# Minibinder mutations against a YHS domain protein

The surface covered by the binder combined a phenylalanine-rich patch bordered by lysines, a polar loop and the target's C-terminal tail. The target was a YHS domain protein from Gammaproteobacteria, and the binder was a helical chain of 90 residues. All structures and binding outcomes here were predicted by a model, and none was measured in an assay.

Target sequence: MKKRFTLKALFTAVAITASSFSFAGVDTQTDSNDVILAGHDAVAYFTQNKPVLGQAQYTAVHDDAIYRFSSAQNRDAFNANPEKYAPAYGGFCAFGATFGKKFDIDGKAFEIVDGKLYVNKNPEVYKAWKKDIPKHLIEANEQWPSIEFTPSGEL

Starting binder: NREERRAGLSPRQREEYDHDRLAFAGDNEDVTDEEIERAYQEEKRDSDRRYLPRTIRRLRREIAAGEPGSPAVRADRRELRRLQRKLAAL

Folding the sequences together gives this model.
């Protein structure tokens, strides 16, 4: 009997179920260590309204990505409701998603719109995106279902 | 040349063109379209170097757990060979 019931295993089991209909896993914008948001604390964007780097000892796994947090409190808040804090578009650039593309991000260019975290590749992309957020979100939401599970190298 | 290329694009293609320049060049007007395309292709190759090994390992596990000789396992083996060739070419 296999008993691998960790919090990571529960979330991984959901991701495994999703990926059993695809030979590519859920695609998220991660670094070489599988860390999303360029290591920034997903909860701190909401509670502190600024990019805050997480620490290696406070982590959670969600959708095959490692989230780092600046405190145990933020990690626990994330684990209680991951979908509340997880970035839109797998943590890829929101403006890139408008065009069906997946771009890496630096974690510092962000915006919260209607309770959802969006990130952009860099400050110049963010300034352009911000000029018409509703339009870009409509177009990104039209594109995202067709690329959600496609690795960025194949786009 | 940049203005001529941009002028031939649809409004949506211009937005994408402008986005790609901002993503890889910021406000540096001296970066050519060819340099931006190269940077984009490098970003895609870096993504493949990062994620293909992980995908290959997961696919091997799925093949090992599957019913030998089944259509699903045969399809997985074909995809595995495709991904291994892709990785080797990087």
């Amino acid at each position: 009997m296999k008993k691998r019931f960790t919090l990571k295993a529960l979330f991984t089991a959901v991701a495994i179920t999703a990926s059993s209909f695809s030979f590519a896993g859920v695609d998220t914008q991660t670094d070489s260590n599988d860390v999303i948001l360029a290591g920034h604390d997903a909860v701190a964007y909401f509670t502190q309204n600024k990019p805050v780097l997480g620490q290696a000892q406070y982590t959670a796994v969600h959708d095959d990505a490692i989230y780092r947090f600046s405190s145990a409190q933020n990690r626990d808040a994330f684990n209680a409701n991951p979908e509340k804090y997880a970035p839109a578009y797998g943590g890829f650039c929101a403006f890139g998603a408008t065009f069906g593309k997946k771009f890496d991000i630096d974690g510092k260019a962000f915006e919260i719109v209607d309770g959802k975290l969006y990130v952009n590749k860099n400050p110049e992309v963010y300034k352009a995106w911000k000029k018409d957020i509703p339009k870009h979100l409509i177009e990104a939401n039209e594109q995202w279902p067709s690329i959600e599970f496609t690795p960025s190298g194949e786009l | 040349n940049r203005e001529e290329r941009r002028a031939g694009l649809s409004p949506r293609q211009r937005e994408e063109y402008d986005h790609d320049r901002l993503a890889f060049a910021g406000d540096n007007e001296d970066v050519t379209d060819e340099e931006i395309e190269r940077a984009y292709q490098e970003e895609k190759r870096d993504s493949d170097r990062r994620y293909l090994p992980r995908t290959i390992r997961r696919l091997r596990r799925e093949i090992a757990a599957g019913e030998p000789g089944s259509p699903a396992v045969r399809a997985d083996r074909r995809e595995l060979r495709r991904l291994q060739r892709k990785l080797a070419a990087l």

At the start, binder helix 2 lay across target Phe95, Phe99 and Phe103. Helix 3 ran past the tail and the loop around target Thr30, and helix 4 reached target Glu154. Each trial modified the template, meaning the best design up to that point, and was compared with it.

## Trial 1: His19Arg/Glu43Arg

The predicted change in binding for His19Arg/Glu43Arg was a decrease. Binder His19 had packed against target Phe95, Phe99, Phe103 and Val125, whereas arginine touched only Phe99 in a different pose. Binder position 43 lost its salt bridge to target Lys121 and brought a positive charge near target Lys101, although it found backbone hydrogen bonds in the tail. Either mutation could have been responsible.

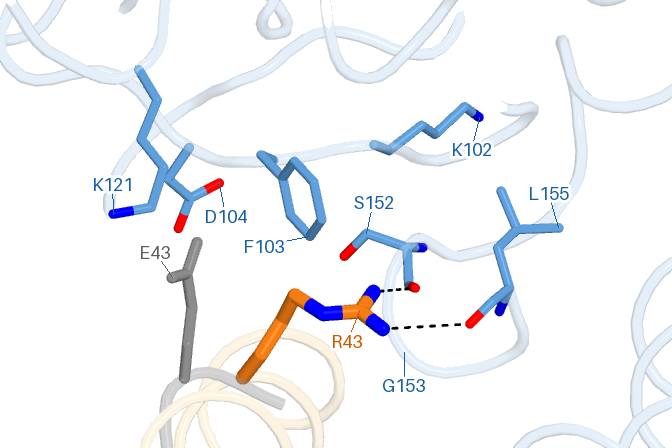
Glu43Arg is shown with the old side chain in gray, the new one in orange and target residues, including Phe103, Asp104 and Lys121, in blue. The close-ups each come from a single predicted structure, whose polar contacts are dashed; the text counts only contacts that most of the models share.

## Trial 2: Glu15Phe/Arg50Tyr

Carrying Glu15Phe/Arg50Tyr, the binder was predicted to be severely impaired in binding. Binder Glu15 had rested on target Phe99 and paired with Lys135, while binder Arg50 had hydrogen-bonded to the backbone of target Thr30. Two charged side chains became aromatic, but the variant could not be placed reliably, and their effects could not be separated.

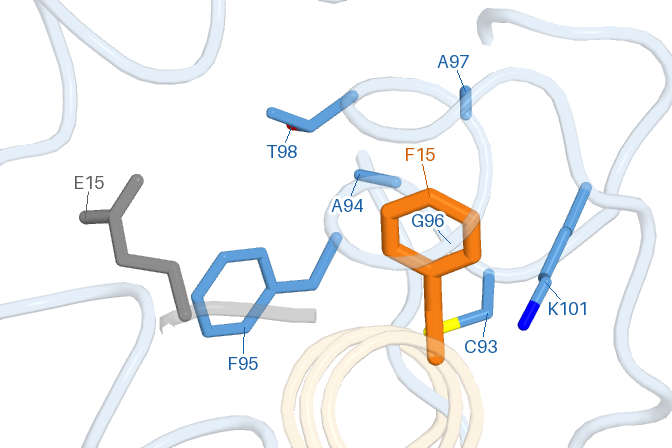
Glu15Phe is overlaid on the earlier pose near target Phe95, Thr98 and Lys101.

## Trial 3: His19Met

Under His19Met, predicted affinity went down. Methionine still touched the three target phenylalanines, but it lost Val125 and the binder took a different pose. A flexible chain may fill this site less well than a flat, polar ring.

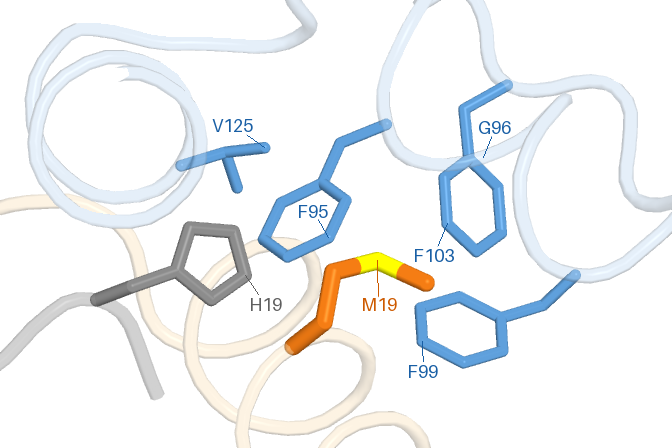
His19Met is shown among target Phe95, Phe99, Phe103 and Val125, with the old binder overlaid on the new pose.

## Trial 4: Asp76Asn

For Asp76Asn, the computed change in binding was a large decrease. Binder Asp76, in helix 4, had made no consistent contact with the target, yet removing its charge left the docking uncertain. The interface contacts did not explain this.

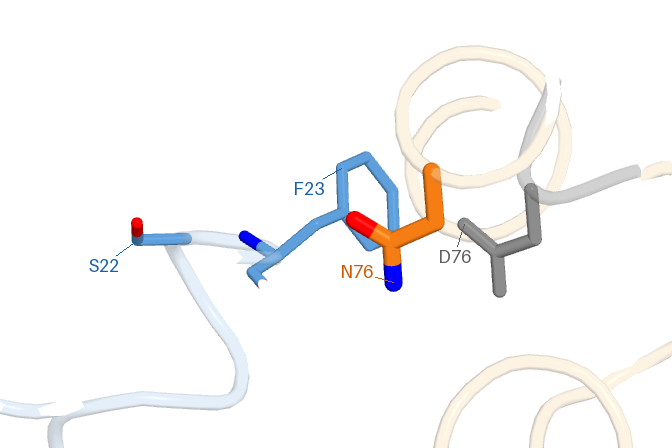
Asp76Asn is overlaid on the earlier pose with target Ser22 and Phe23.

## Trial 5: Leu59Val

With Leu59Val, the binder was expected to bind far more weakly than the template. Binder Leu59 had only grazed target Phe23, and the variant had no dependable pose. Valine is shorter and less suited to helices, so the cost may have arisen within binder helix 3.

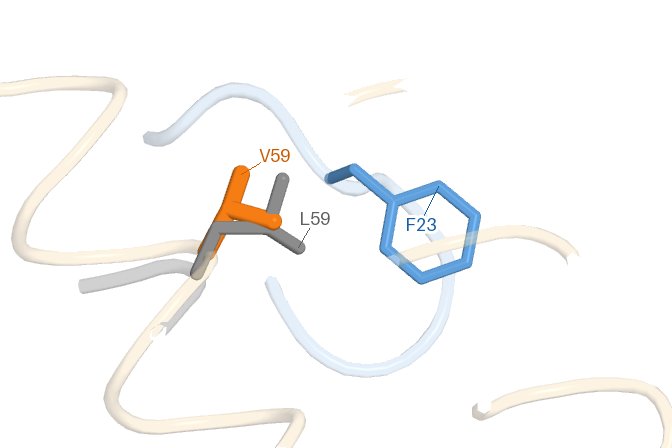
Leu59Val is overlaid on the earlier pose beside target Phe23.

## Trial 6: Asp48Pro

Modelled affinity fell sharply under Asp48Pro. Binder Asp48 had packed against target Gly153, and the model could not settle on a placement for the variant. Proline lacks a backbone amide hydrogen and probably disrupted helix 3 where it met the target's tail.

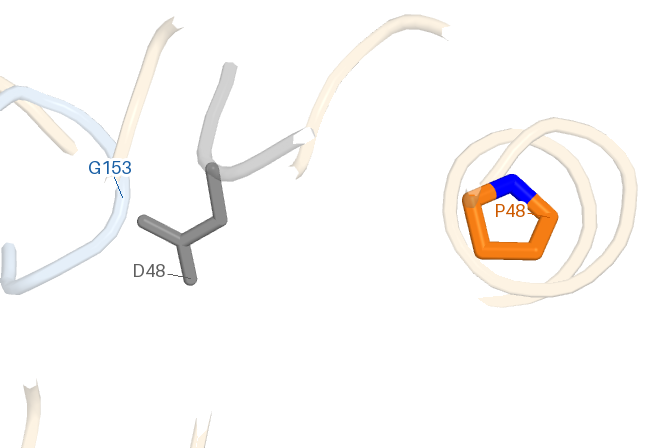
Asp48Pro is overlaid on the earlier pose beside target Gly153.

## Trial 7: Arg50His

The predicted effect of Arg50His was a large loss of binding. Binder Arg50 had lain along target Asp31 and Ser32 while bonding to the Thr30 backbone, and with histidine the pose became uncertain. A short, mostly neutral ring probably could not replace arginine's reach and charge at this acidic loop. The same could have applied to tyrosine's lack of charge in trial 2.

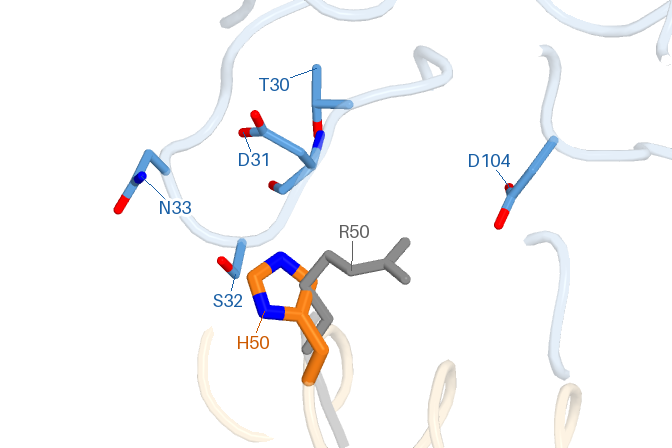
Arg50His is overlaid on the earlier pose near target Thr30, Asp31, Ser32 and Asp104.

## Trial 8: Glu16Gln/Ala23His

Carrying Glu16Gln/Ala23His, the binder improved in predicted binding and became the new template. Binder Gln16 kept its packing on target Phe99 but gave up the salt bridge to Lys101. Binder His23 packed on target Phe103 and Lys121 as alanine had, while its backbone hydrogen bond moved from Asn122 to Lys121. Binder Tyr40 and Tyr51 gained hydrogen bonds to target Lys101 and Asp104, respectively. This trial alone could not apportion the gain.

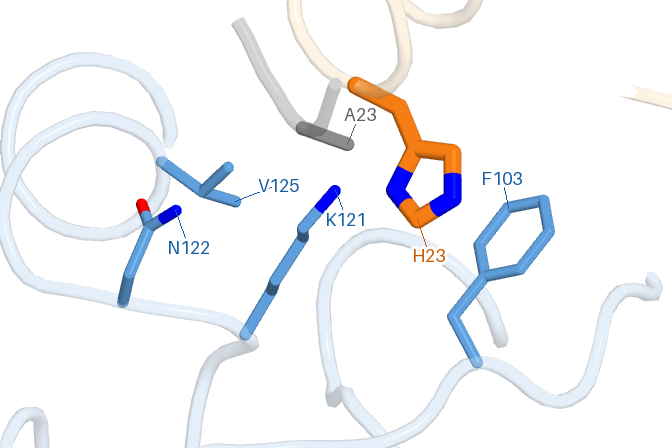
Ala23His is shown beside target Phe103, Lys121, Asn122 and Val125.

## Trial 9: Ala72Thr/Arg82Leu

Under Ala72Thr/Arg82Leu, predicted affinity dropped steeply. Binder Ala72 had brushed target Ser20, binder Arg82 had formed a salt bridge with target Glu154, and neither replacement held a steady contact. Losing that charge pair was a plausible cause, though Ala72Thr may have contributed.

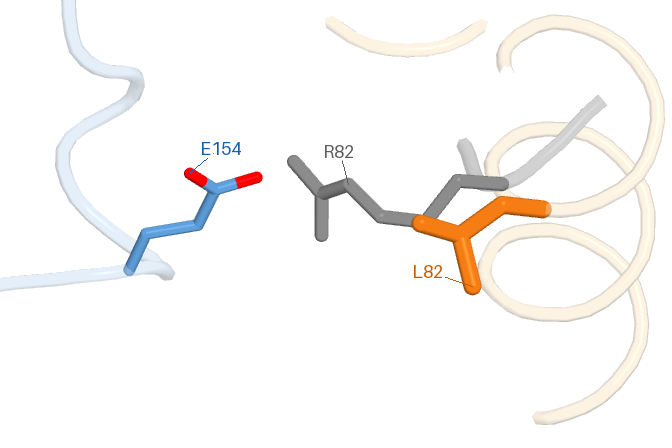
Arg82Leu is shown with target Glu154.

## Trial 10: Arg12Pro/His19Gly

The modelled change in binding for Arg12Pro/His19Gly was a decrease. Proline lost binder Arg12's hydrogen bond to the target Thr98 backbone and its salt bridge to Glu139. Glycine left the aromatic site almost empty, making only slight contact with target Phe99, and the pose shifted. Both residues also tend to destabilize helices, so neither could be singled out.

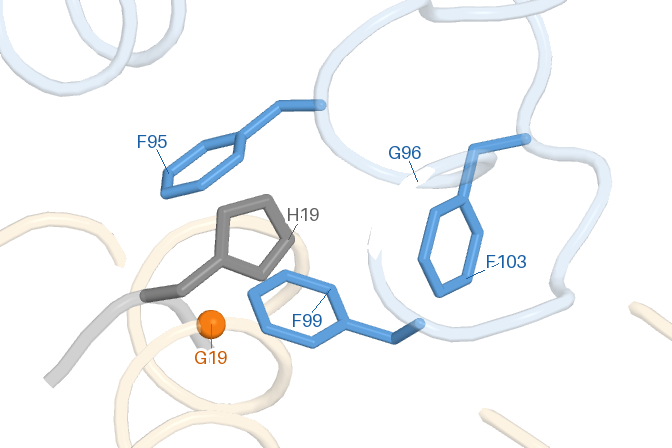
His19Gly is shown among target Phe95, Phe99 and Phe103.

## Trial 11: Gln16Glu

With Gln16Glu, the binder was essentially unchanged in predicted binding, and the template kept Gln16. Salt bridges to target Lys101 returned from both binder Glu16 and Asp20. They brought no evident net benefit alongside binder His23, perhaps because pairing charges costs them some of their hydration.

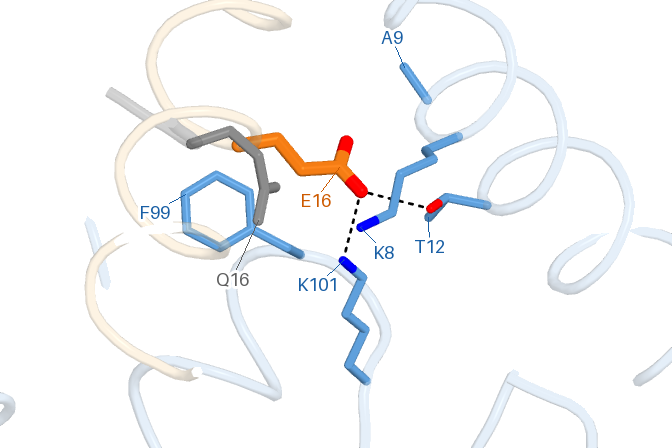
Gln16Glu is shown near target Phe99 and Lys101.

## Trial 12: Glu62Leu

Computed affinity held roughly steady under Glu62Leu, which was not carried forward. Binder position 62 exchanged packing on target Ala24 for packing on Phe23, while binder Tyr51 lost contact with target Gln29 and Thr30. Any benefit from leucine meeting an aromatic ring may have been offset by those losses.

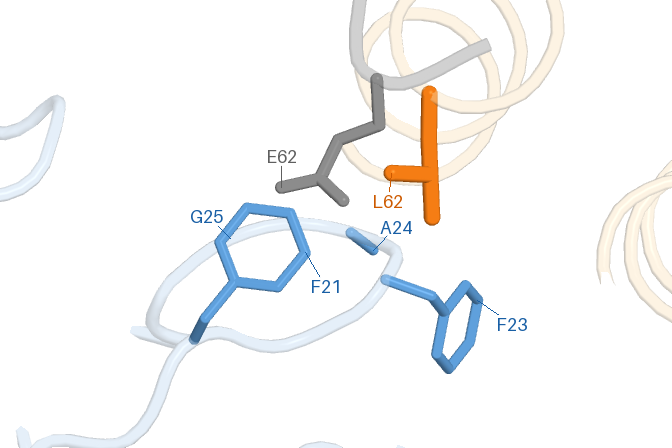
Glu62Leu is shown near target Phe21, Phe23 and Ala24.

## Trial 13: Arg78Ser

For Arg78Ser, the predicted change in binding was negligible, and the template was retained. Neither side chain at this helix 4 position made lasting contact with the target, which fitted the neutral result.

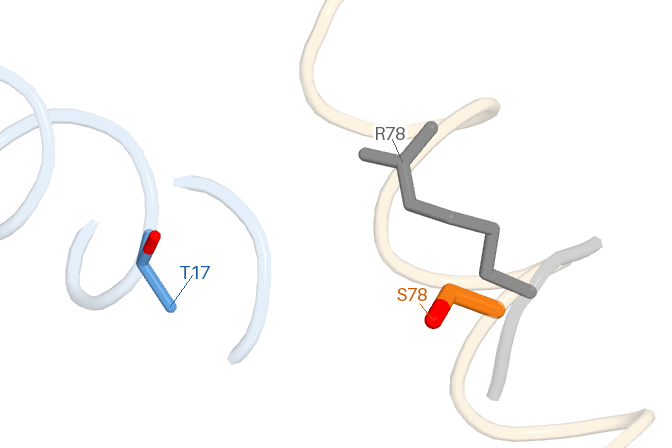
Arg78Ser is shown with target Thr17.

## Trial 14: His23Ala

Carrying His23Ala, the binder was predicted to bind better than the template and replaced it. Binder Ala23 packed on target Lys121 without touching Phe103, and its backbone hydrogen bond returned to Asn122. As the pose shifted, binder Leu22 also bonded to Asn122, binder His19 regained target Val125, and binder Glu15 reached target Phe95. With Gln16 present, the smaller side chain may have let helix 2 seat more snugly.

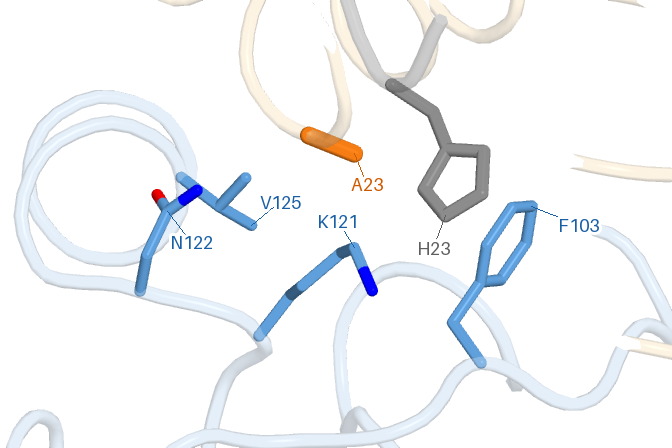
His23Ala is shown beside target Phe103, Lys121, Asn122 and Val125.

## Trial 15: His19Met/Asp48Leu

Under His19Met/Asp48Leu, expected affinity went down sharply. In a shifted pose, binder Met19 again lacked contact with target Val125. Binder Asp48 had hydrogen-bonded to the backbone of target Ser152 and Gly153, whereas leucine merely packed on Gly153. Both losses could have mattered.

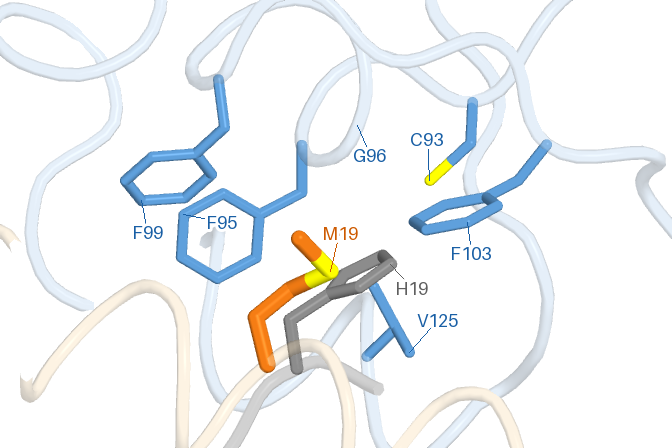
His19Met is shown among target Phe95, Phe99, Phe103 and Val125.

## Trial 16: His19Met

The predicted change in binding for His19Met alone was a large decrease. Histidine had touched the three target phenylalanines and Val125, while the methionine variant yielded no trustworthy pose. This mutation was therefore sufficient for a large loss, leaving the role of Asp48Leu in trial 15 unresolved.

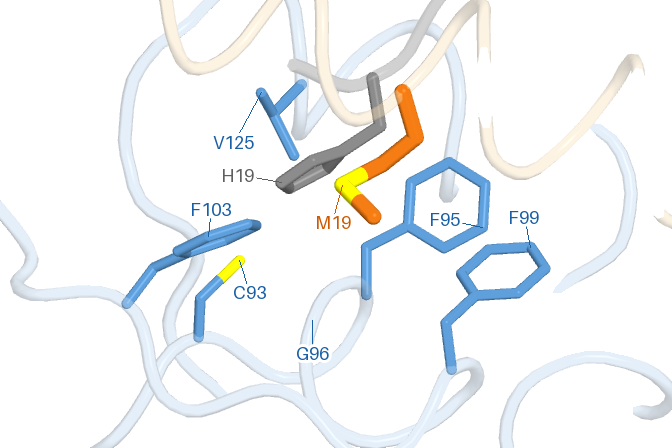
His19Met is shown near target Cys93, Phe95, Phe99, Phe103 and Val125.

## The resulting design

The best design came from trial 14 and had a confidently modelled interface.

Final binder: NREERRAGLSPRQREQYDHDRLAFAGDNEDVTDEEIERAYQEEKRDSDRRYLPRTIRRLRREIAAGEPGSPAVRADRRELRRLQRKLAAL

It differed from the start only by Glu16Gln, yet was predicted to bind far better. That benefit depended on context, since glutamine and glutamate had performed alike alongside binder His23. Gln16 made no new contact itself, so the gain may have come from how the whole binder settled, including new packing of binder Asp48, Tyr51 and Leu52 on target Pro151.

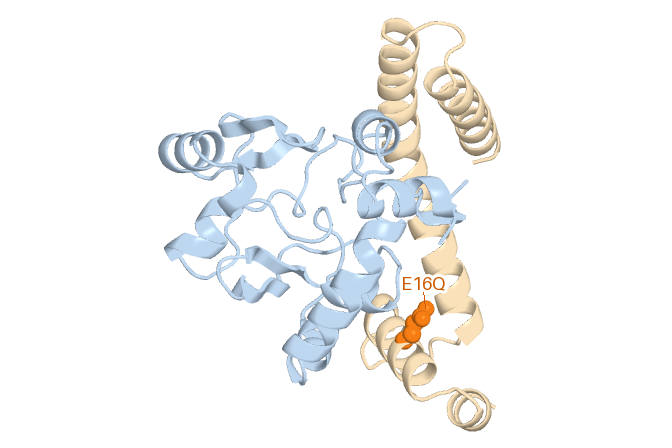
The final complex is shown with the target in pale blue, the binder in pale orange and the Glu16Gln side chain as orange spheres.

## What the target wants from a binder

On helix 2, the predictions favored histidine at binder position 19, against target Phe95, Phe99, Phe103 and Val125. Every variant replacing it fared worse, though only methionine was tested alone. They also favored neutral Gln16 on target Phe99, combined with small Ala23 beside target Lys121 and Asn122.

Along the polar surface, they favored keeping binder Arg50 at the target's Thr30 loop. Binder Asp48 suited the backbone of the tail, and binder Arg12, Glu43 and Arg82 paired with target Glu139, Lys121 and Glu154, respectively, although those three were changed only in double mutants.

The predictions argued against proline in helix 3 and against assuming that a conservative mutation with little target contact is harmless, as Leu59Val and Asp76Asn showed. Binder positions 62 and 78 tolerated the replacements tried, without a predicted gain.